Nanobody variants against a mouse Link domain

The target was the Link domain of mouse hyaluronan and proteoglycan link protein 3. The nanobody sat mainly on a helical stretch of it, where aromatic and small side chains lie beside basic ones.

Target sequence: GRVYYLENPKKLTLLEAREACQEDGAQISTVGQLFAAWKFRGLDRCDAGWLADGSARYPIVHPRLNCGPPEPGVRTFGFPDPHTRYGVYCYV

Starting nanobody: QLQLVESGGGLVQAGGSLRLSCTASGSTSDMGWFRQGPGKEREFVAYINWSGTEIYYADSVKGRFTISRDNAKNTLYLQMNSLKSEDTAVYYCAAEAASEPGNIVWGKGTRVTVSS

Backbone model:
Amino acid sequence: GRVYYLENPKKLTLLEAREACQEDGAQISTVGQLFAAWKFRGLDRCDAGWLADGSARYPIVHPRLNCGPPEPGVRTFGFPDPHTRYGVYCYV
Amino acid sequence: QLQLVESGGGLVQAGGSLRLSCTASGSTSDMGWFRQGPGKEREFVAYINWSGTEIYYADSVKGRFTISRDNAKNTLYLQMNSLKSEDTAVYYCAAEAASEPGNIVWGKGTRVTVSS
Repeated sequence: GRVYYLENPKKLTLLEAREACQEDGAQISTVGQLFAAWKFRGLDRCDAGWLADGSARYPIVHPRLNCGPPEPGVRTFGFPDPHTRYGVYCYV
Repeated sequence: QLQLVESGGGLVQAGGSLRLSCTASGSTSDMGWFRQGPGKEREFVAYINWSGTEIYYADSVKGRFTISRDNAKNTLYLQMNSLKSEDTAVYYCAAEAASEPGNIVWGKGTRVTVSS
């Protein structure tokens, strides 16, 4: 399995994000899948995306300006209102 | 260089239990378990950070599998309970070398077969 950030022209509500992964032949990623991809596969995106638990997060391997703290980590926006618009991380 | 050796795999009946071990030749930071079933891609099973304060599981194993580690022995564990035929796979240990951040090492795997 592989986690990827879905390249989509519009940002998505949580419901739309689940559907978008399914339409792409995938499933919305879990938090554990994202953490494993960040740590063991080097996934590095400064792009907030919905996850299966309703959180919005992004994984940083190489810290940079406007992408959270100066150390590597998976950043979180908590559990935003599901109608808020973000990208999405999908899992195949 | 850091080396990982898995052990504890075998044949077990559905509903049974196994405990996998992964011994590292040196100090590690984050560690994890992955598995590859017949005809499938390798998939995430469980993750644990160095201190054991961040632990995550794949949904398919939550409540049945427990990841733990003994840092004094450089050993990672996976306690697998209530095994199902779907759990049949080669299980791989992965770890980041503590002395070389970003250096990820994988074990050769240990085979688990769950018969019904």

Numbering is sequential along each chain, with no antibody scheme. All structures and binding effects here were computed, so experiments might show something different.

At the start, binder F34, Y47, A94 and I104 surrounded target F40, while binder D30 and E96 formed salt bridges with target K39. Binder F44 and Y56 covered the helix between target V31 and A36, and binder R42 made a backbone hydrogen bond with target G1. Each mutant was built on the best design so far, the template, and compared with it.

The first swap was M31W, at a binder methionine that only grazed target F40. For this variant, predicted binding improved greatly, and it became the template. The tryptophan also only grazed F40, so the contacts did not explain the gain. An effect on the binder's own loop was one possibility.

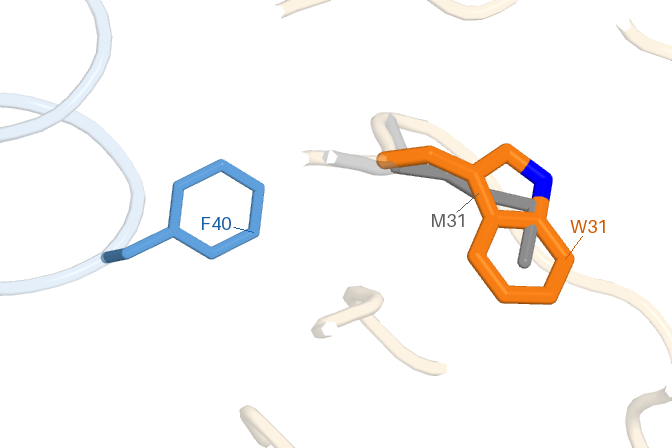
Binder swap M31W, with the old side chain in gray, the new one in orange and target F40 in blue. Only one of the repeated predictions is pictured each time, with dashes for its possible hydrogen bonds; the discussion ignores those that don't recur across predictions.

W50Y and E54R came together. Binder W50 had no lasting contact with the target, and E54 just brushed target F35. Modelled binding after these swaps improved slightly, and both were kept. Y50 stayed clear of the target, while R54 lay against F35. Arginine's flat guanidinium group suits an aromatic ring, although this mutant could not separate the two swaps.

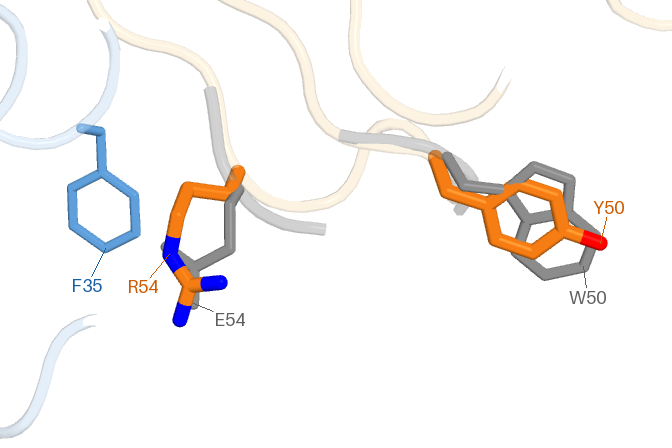
Binder swaps E54R and W50Y, with target F35.

The next mutant combined W31M and R54P, replacing the tryptophan at the edge of target F40 and the arginine on target F35. The modelled complex appeared less stable than the template, which was retained. M31 still grazed F40, but P54 had no lasting target contact. Binder F34 also left target A36, and binder R42 came near the like-charged target R41. Either swap could have contributed.

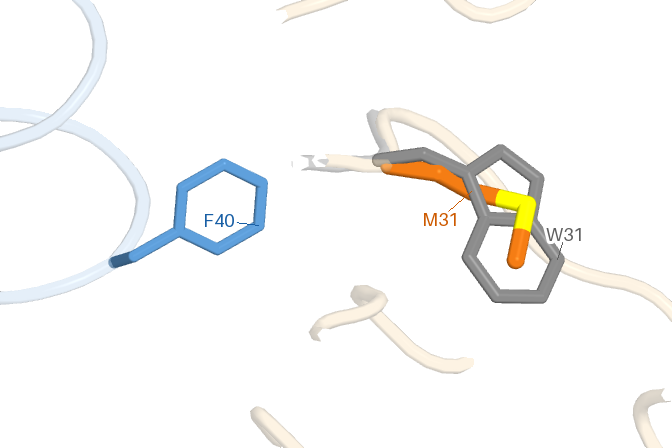
Binder swap W31M beside target F40.

S51D changed a binder serine that made no regular contact with the target. The predicted effect on affinity was beneficial, and D51 joined W31, Y50 and R54 in the template. The aspartate made no regular contact either, so any cause was presumably indirect, perhaps loop shape or long-range attraction to the basic site.

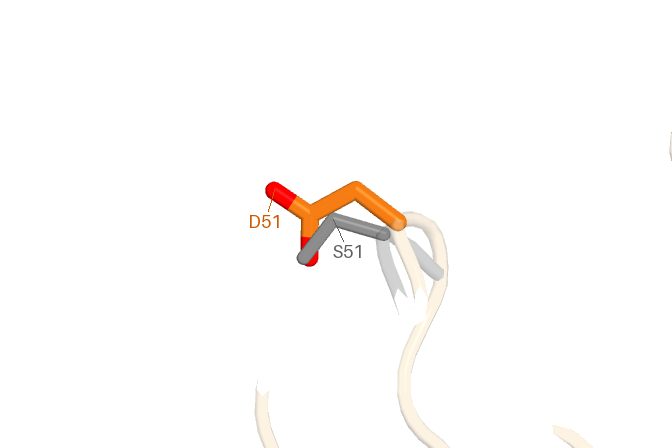
Binder swap S51D, with no target residue close enough to be drawn.

R54E returned glutamate to the position where arginine rested on target F35. The modelled complex seemed more loosely bound, so R54 stayed. Glutamate hardly reached F35, and binder F44 lost its contact with target Q33. This lone swap supported a contribution from the arginine itself, plausibly because a cation suits an aromatic face better than a carboxylate does.

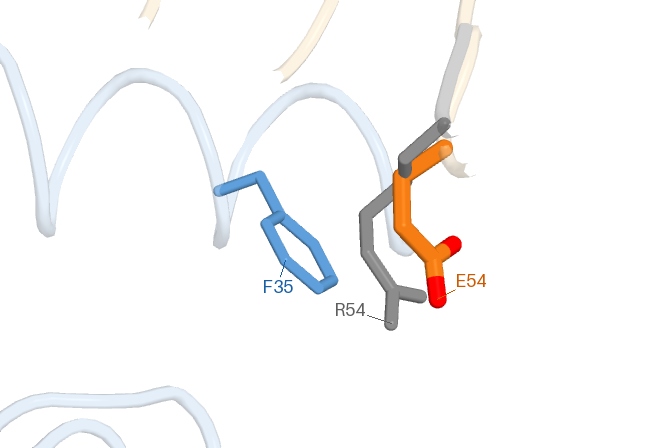
Binder swap R54E beside target F35.

R54M replaced the same arginine on target F35 with a flexible, neutral side chain. The binder's predicted affinity fell, and the template stood. Methionine still lay against F35, and binder E41 gained a salt bridge with target R2. Touching the ring was apparently not enough, which suggested that arginine's charge or shape mattered.

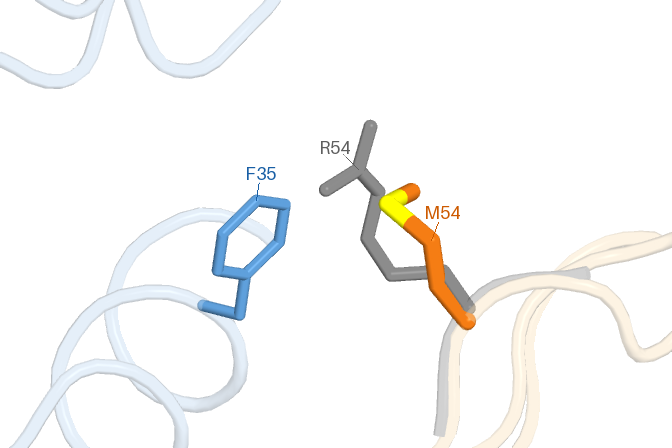
Binder swap R54M beside target F35.

W31K put lysine where tryptophan skimmed target F40. For this variant, binding was predicted to remain about the same, and the template kept W31. Lysine also skimmed F40, while binder F34 lost contact with target A36. An aromatic ring thus seemed unnecessary here, and the contacts did not reveal why methionine had fared worse.

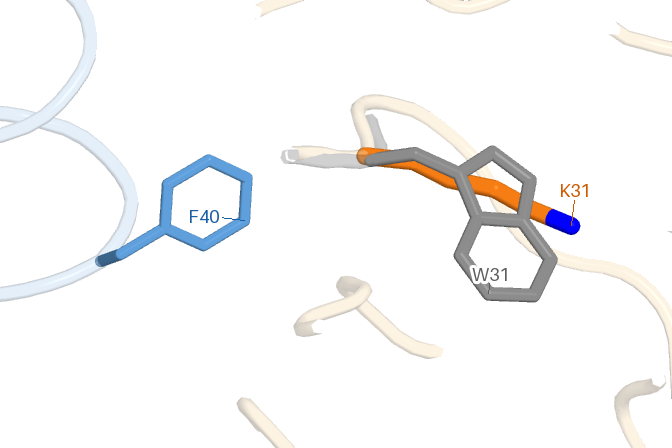
Binder swap W31K beside target F40.

A97P and I104L were paired. Binder A97 had no persistent target contact, whereas I104 rested on target K39 and F40. Computed binding after these swaps deteriorated sharply, and neither was kept. The nanobody could no longer be placed reliably, so its new contacts could not be read. Proline may have distorted the loop, or leucine may have fitted poorly.

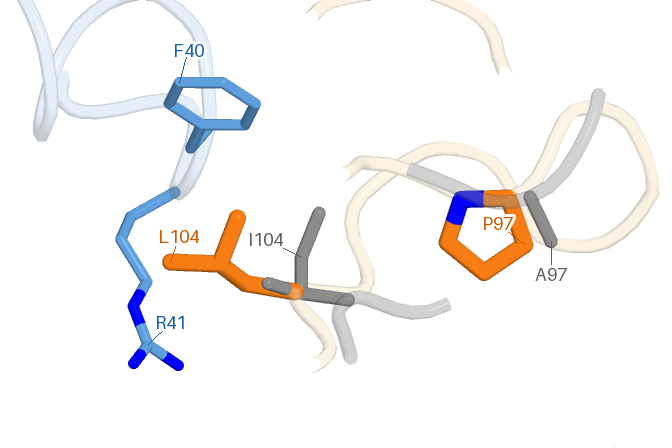
Binder swaps I104L and A97P with target F40 and R41, the old binder laid onto the new pose.

A94L enlarged a binder alanine that sat against target F40. Carrying it, the modelled complex appeared far less stable than the template, and it was dropped. Leucine still touched F40, but binder F34 lost that ring. Binder I104 also lost target K39, which binder Y47 picked up. The extra bulk probably crowded the pocket around F40.

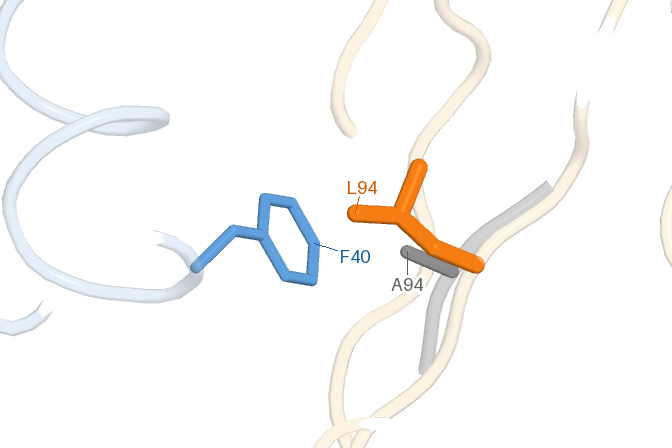
Binder swap A94L beside target F40.

I104Q put an amide in place of the isoleucine on target K39 and F40. The expected effect on affinity was strongly detrimental, so I104 stayed. Glutamine kept both contacts and added a hydrogen bond to the K39 backbone, while binder W106 reached target R41. Those gains did not account for the result; perhaps burying a polar group beside F40 cost more than they repaid.

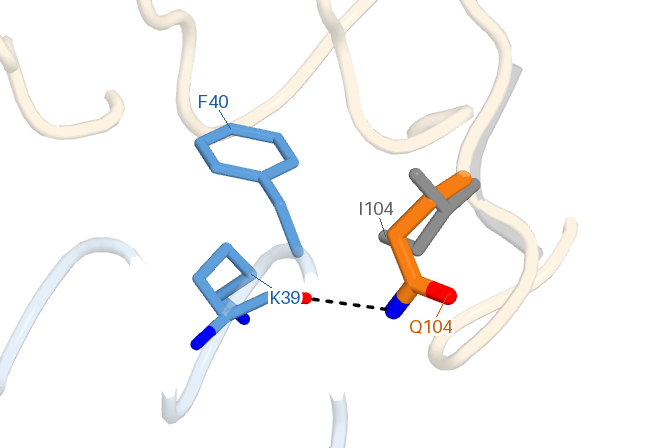
Binder swap I104Q with target K39 and F40.

Y47D exchanged the binder tyrosine spanning target F35 and F40 for a short acid. The complex was predicted to be far more loosely bound, and the swap was discarded. No dependable binding arrangement emerged. Aspartate presumably could not replace the ring's surface, and it would have put a charge between two nonpolar side chains.

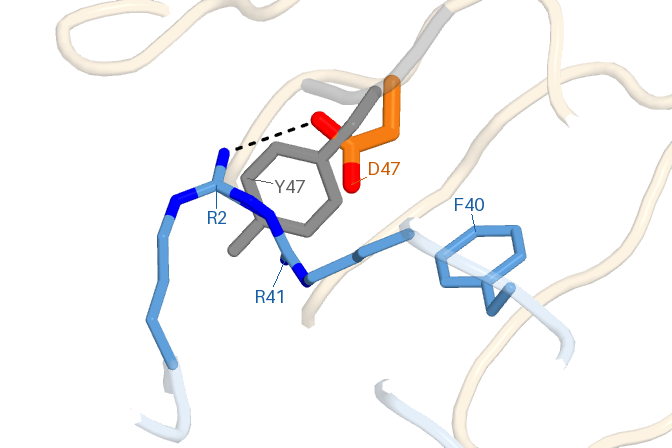
Binder swap Y47D with target R2, F40 and R41, the old binder laid onto the new pose.

A94K introduced lysine at the alanine facing target F40. Predicted affinity fell steeply, and the alanine was retained. The nanobody's position became uncertain. As with leucine, lack of room was a likely cause, here compounded by a charge in a hydrophobic pocket.

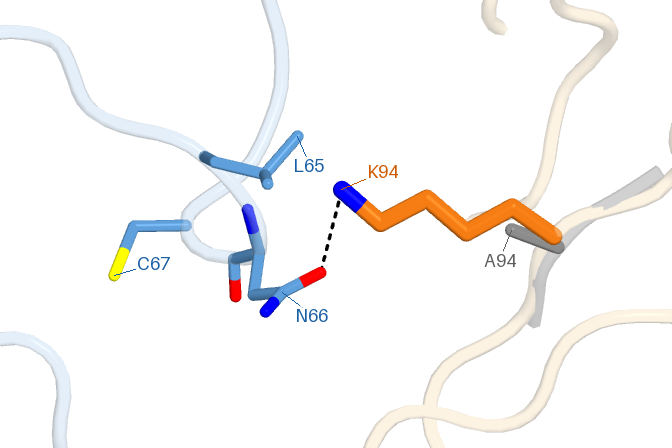
Binder swap A94K with target L65, N66 and C67, the old binder laid onto the new pose.

G32W and E96D altered a binder glycine at the fringe of target F40 and the glutamate salt-bridged to target K39. For this variant, predicted binding deteriorated greatly, leaving the template unchanged. There was no trustworthy placement to inspect. Tryptophan might have clashed, or the shorter acid might have fallen short of K39, but the effects could not be separated.

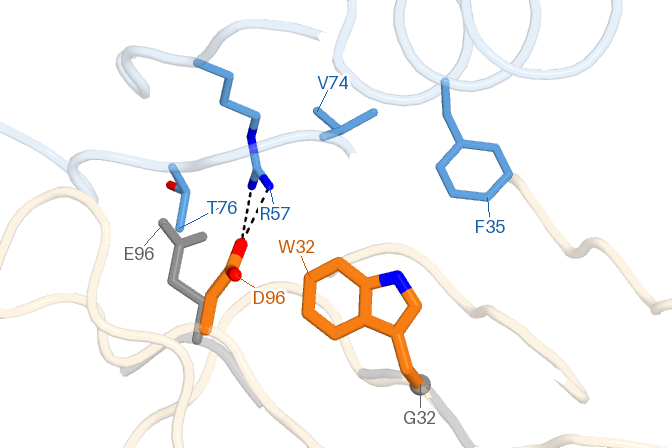
Binder swaps E96D and G32W with target F35, R57, V74 and T76, the old binder laid onto the new pose.

D30E lengthened a binder aspartate that in this template touched target K39 without the original salt bridge. Modelled binding after the swap deteriorated, and D30 remained. Glutamate kept both the charge and the K39 contact, so the contacts left the preference for the shorter acid unexplained.

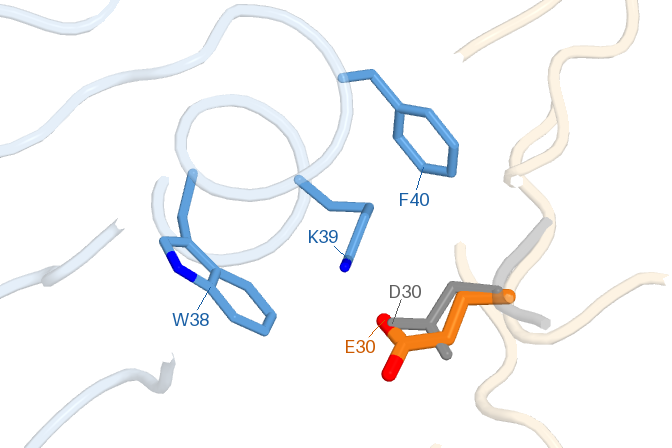
Binder swap D30E with target W38, K39 and F40.

Y56S came with A95V. Binder Y56 covered target V31, G32 and F35, while A95 scarcely met target F40. The computed complex appeared much less stable than the template, and both swaps were dropped. The binding geometry was unresolved. Losing the tyrosine's broad surface was a plausible cause, though the larger valine could also have contributed.

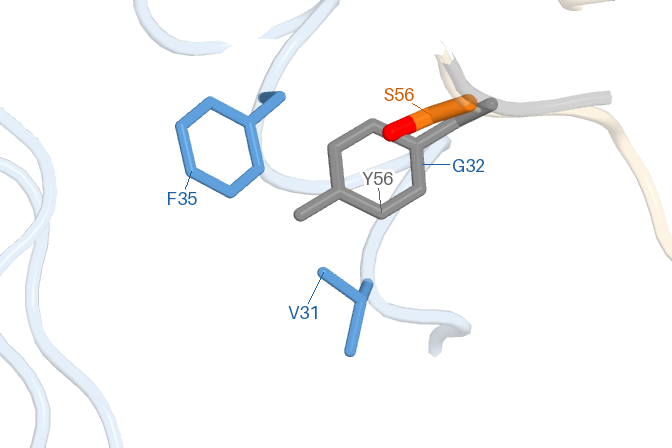
Binder swap Y56S with target V31, G32 and F35.

R54I placed a branched hydrophobic residue where arginine met target F35. The predicted effect on affinity was severely detrimental, and arginine was kept. Isoleucine made no lasting contact with the target. It probably lacked the reach as well as the charge, consistent with the milder loss for the longer methionine.

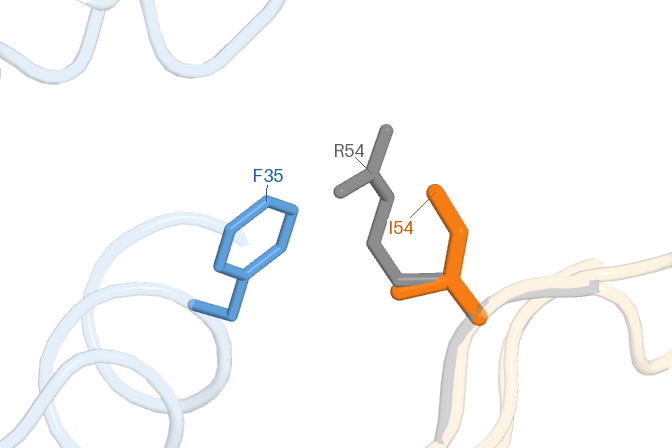
Binder swap R54I beside target F35.

E96Y replaced the binder glutamate that lay along target K39 and paired with its charge. The modelled complex seemed far more loosely bound, so E96 stayed. The nanobody found no convincing position. Loss of the salt bridge was the likeliest reason, although tyrosine's bulk may have added to it.

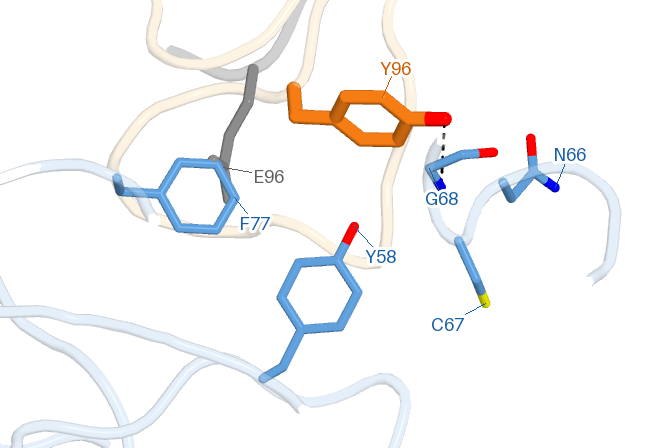
Binder swap E96Y with target Y58, N66, C67, G68 and F77, the old binder laid onto the new pose.

Y56V shrank the tyrosine lying over target V31, G32 and F35. Computed affinity fell sharply, and the swap was rejected. Valine reached only F35. Binder F44 lost target Q33, binder Y47 traded target F35 for K39, and the hydrogen bond to target G1 passed from binder R42 to E41. The flat ring probably covered the shallow surface at G32 and held its neighbours in register.

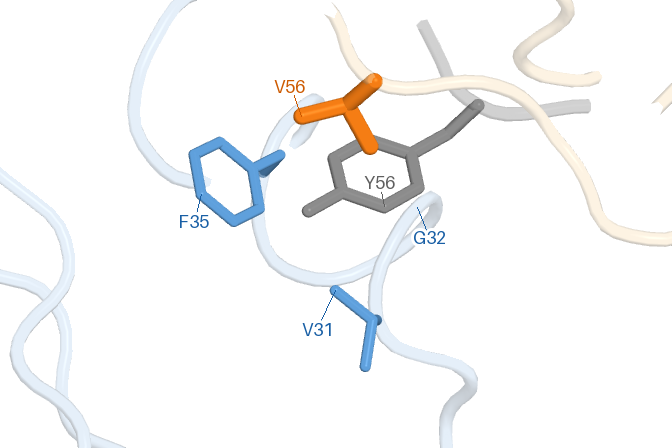
Binder swap Y56V with target V31, G32 and F35.

The best design overall carried M31W, W50Y, S51D and E54R. It was predicted to bind far better than the starting nanobody, and its interface was modelled with confidence.

Final nanobody: QLQLVESGGGLVQAGGSLRLSCTASGSTSDWGWFRQGPGKEREFVAYINYDGTRIYYADSVKGRFTISRDNAKNTLYLQMNSLKSEDTAVYYCAAEAASEPGNIVWGKGTRVTVSS

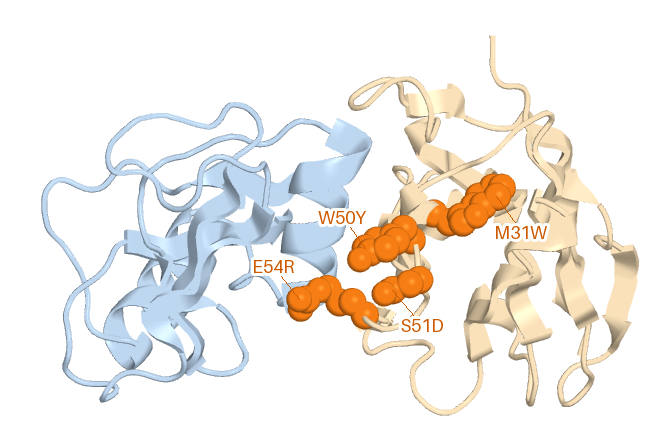
The final complex, with the target in pale blue, the binder in pale orange and the side chains that differ from the start as orange spheres.

The predictions favored a snug, nonpolar pocket for target F40, built from binder F34, Y47, a small A94 and I104. They favored broad aromatic cover along the helix, supplied by binder Y56 alongside F44, and arginine at binder position 54 against target F35. Target K39 was best met by glutamate at binder position 96 and aspartate at 30. At the margins, the binder did about equally well with tryptophan or lysine at 31 and gained from aspartate at 51, for reasons the contacts did not show. The changes to avoid in the binder were bulk at 94, an acid at 47, a polar side chain at 104, a small residue at 56, and loss of the charge at 54 or 96.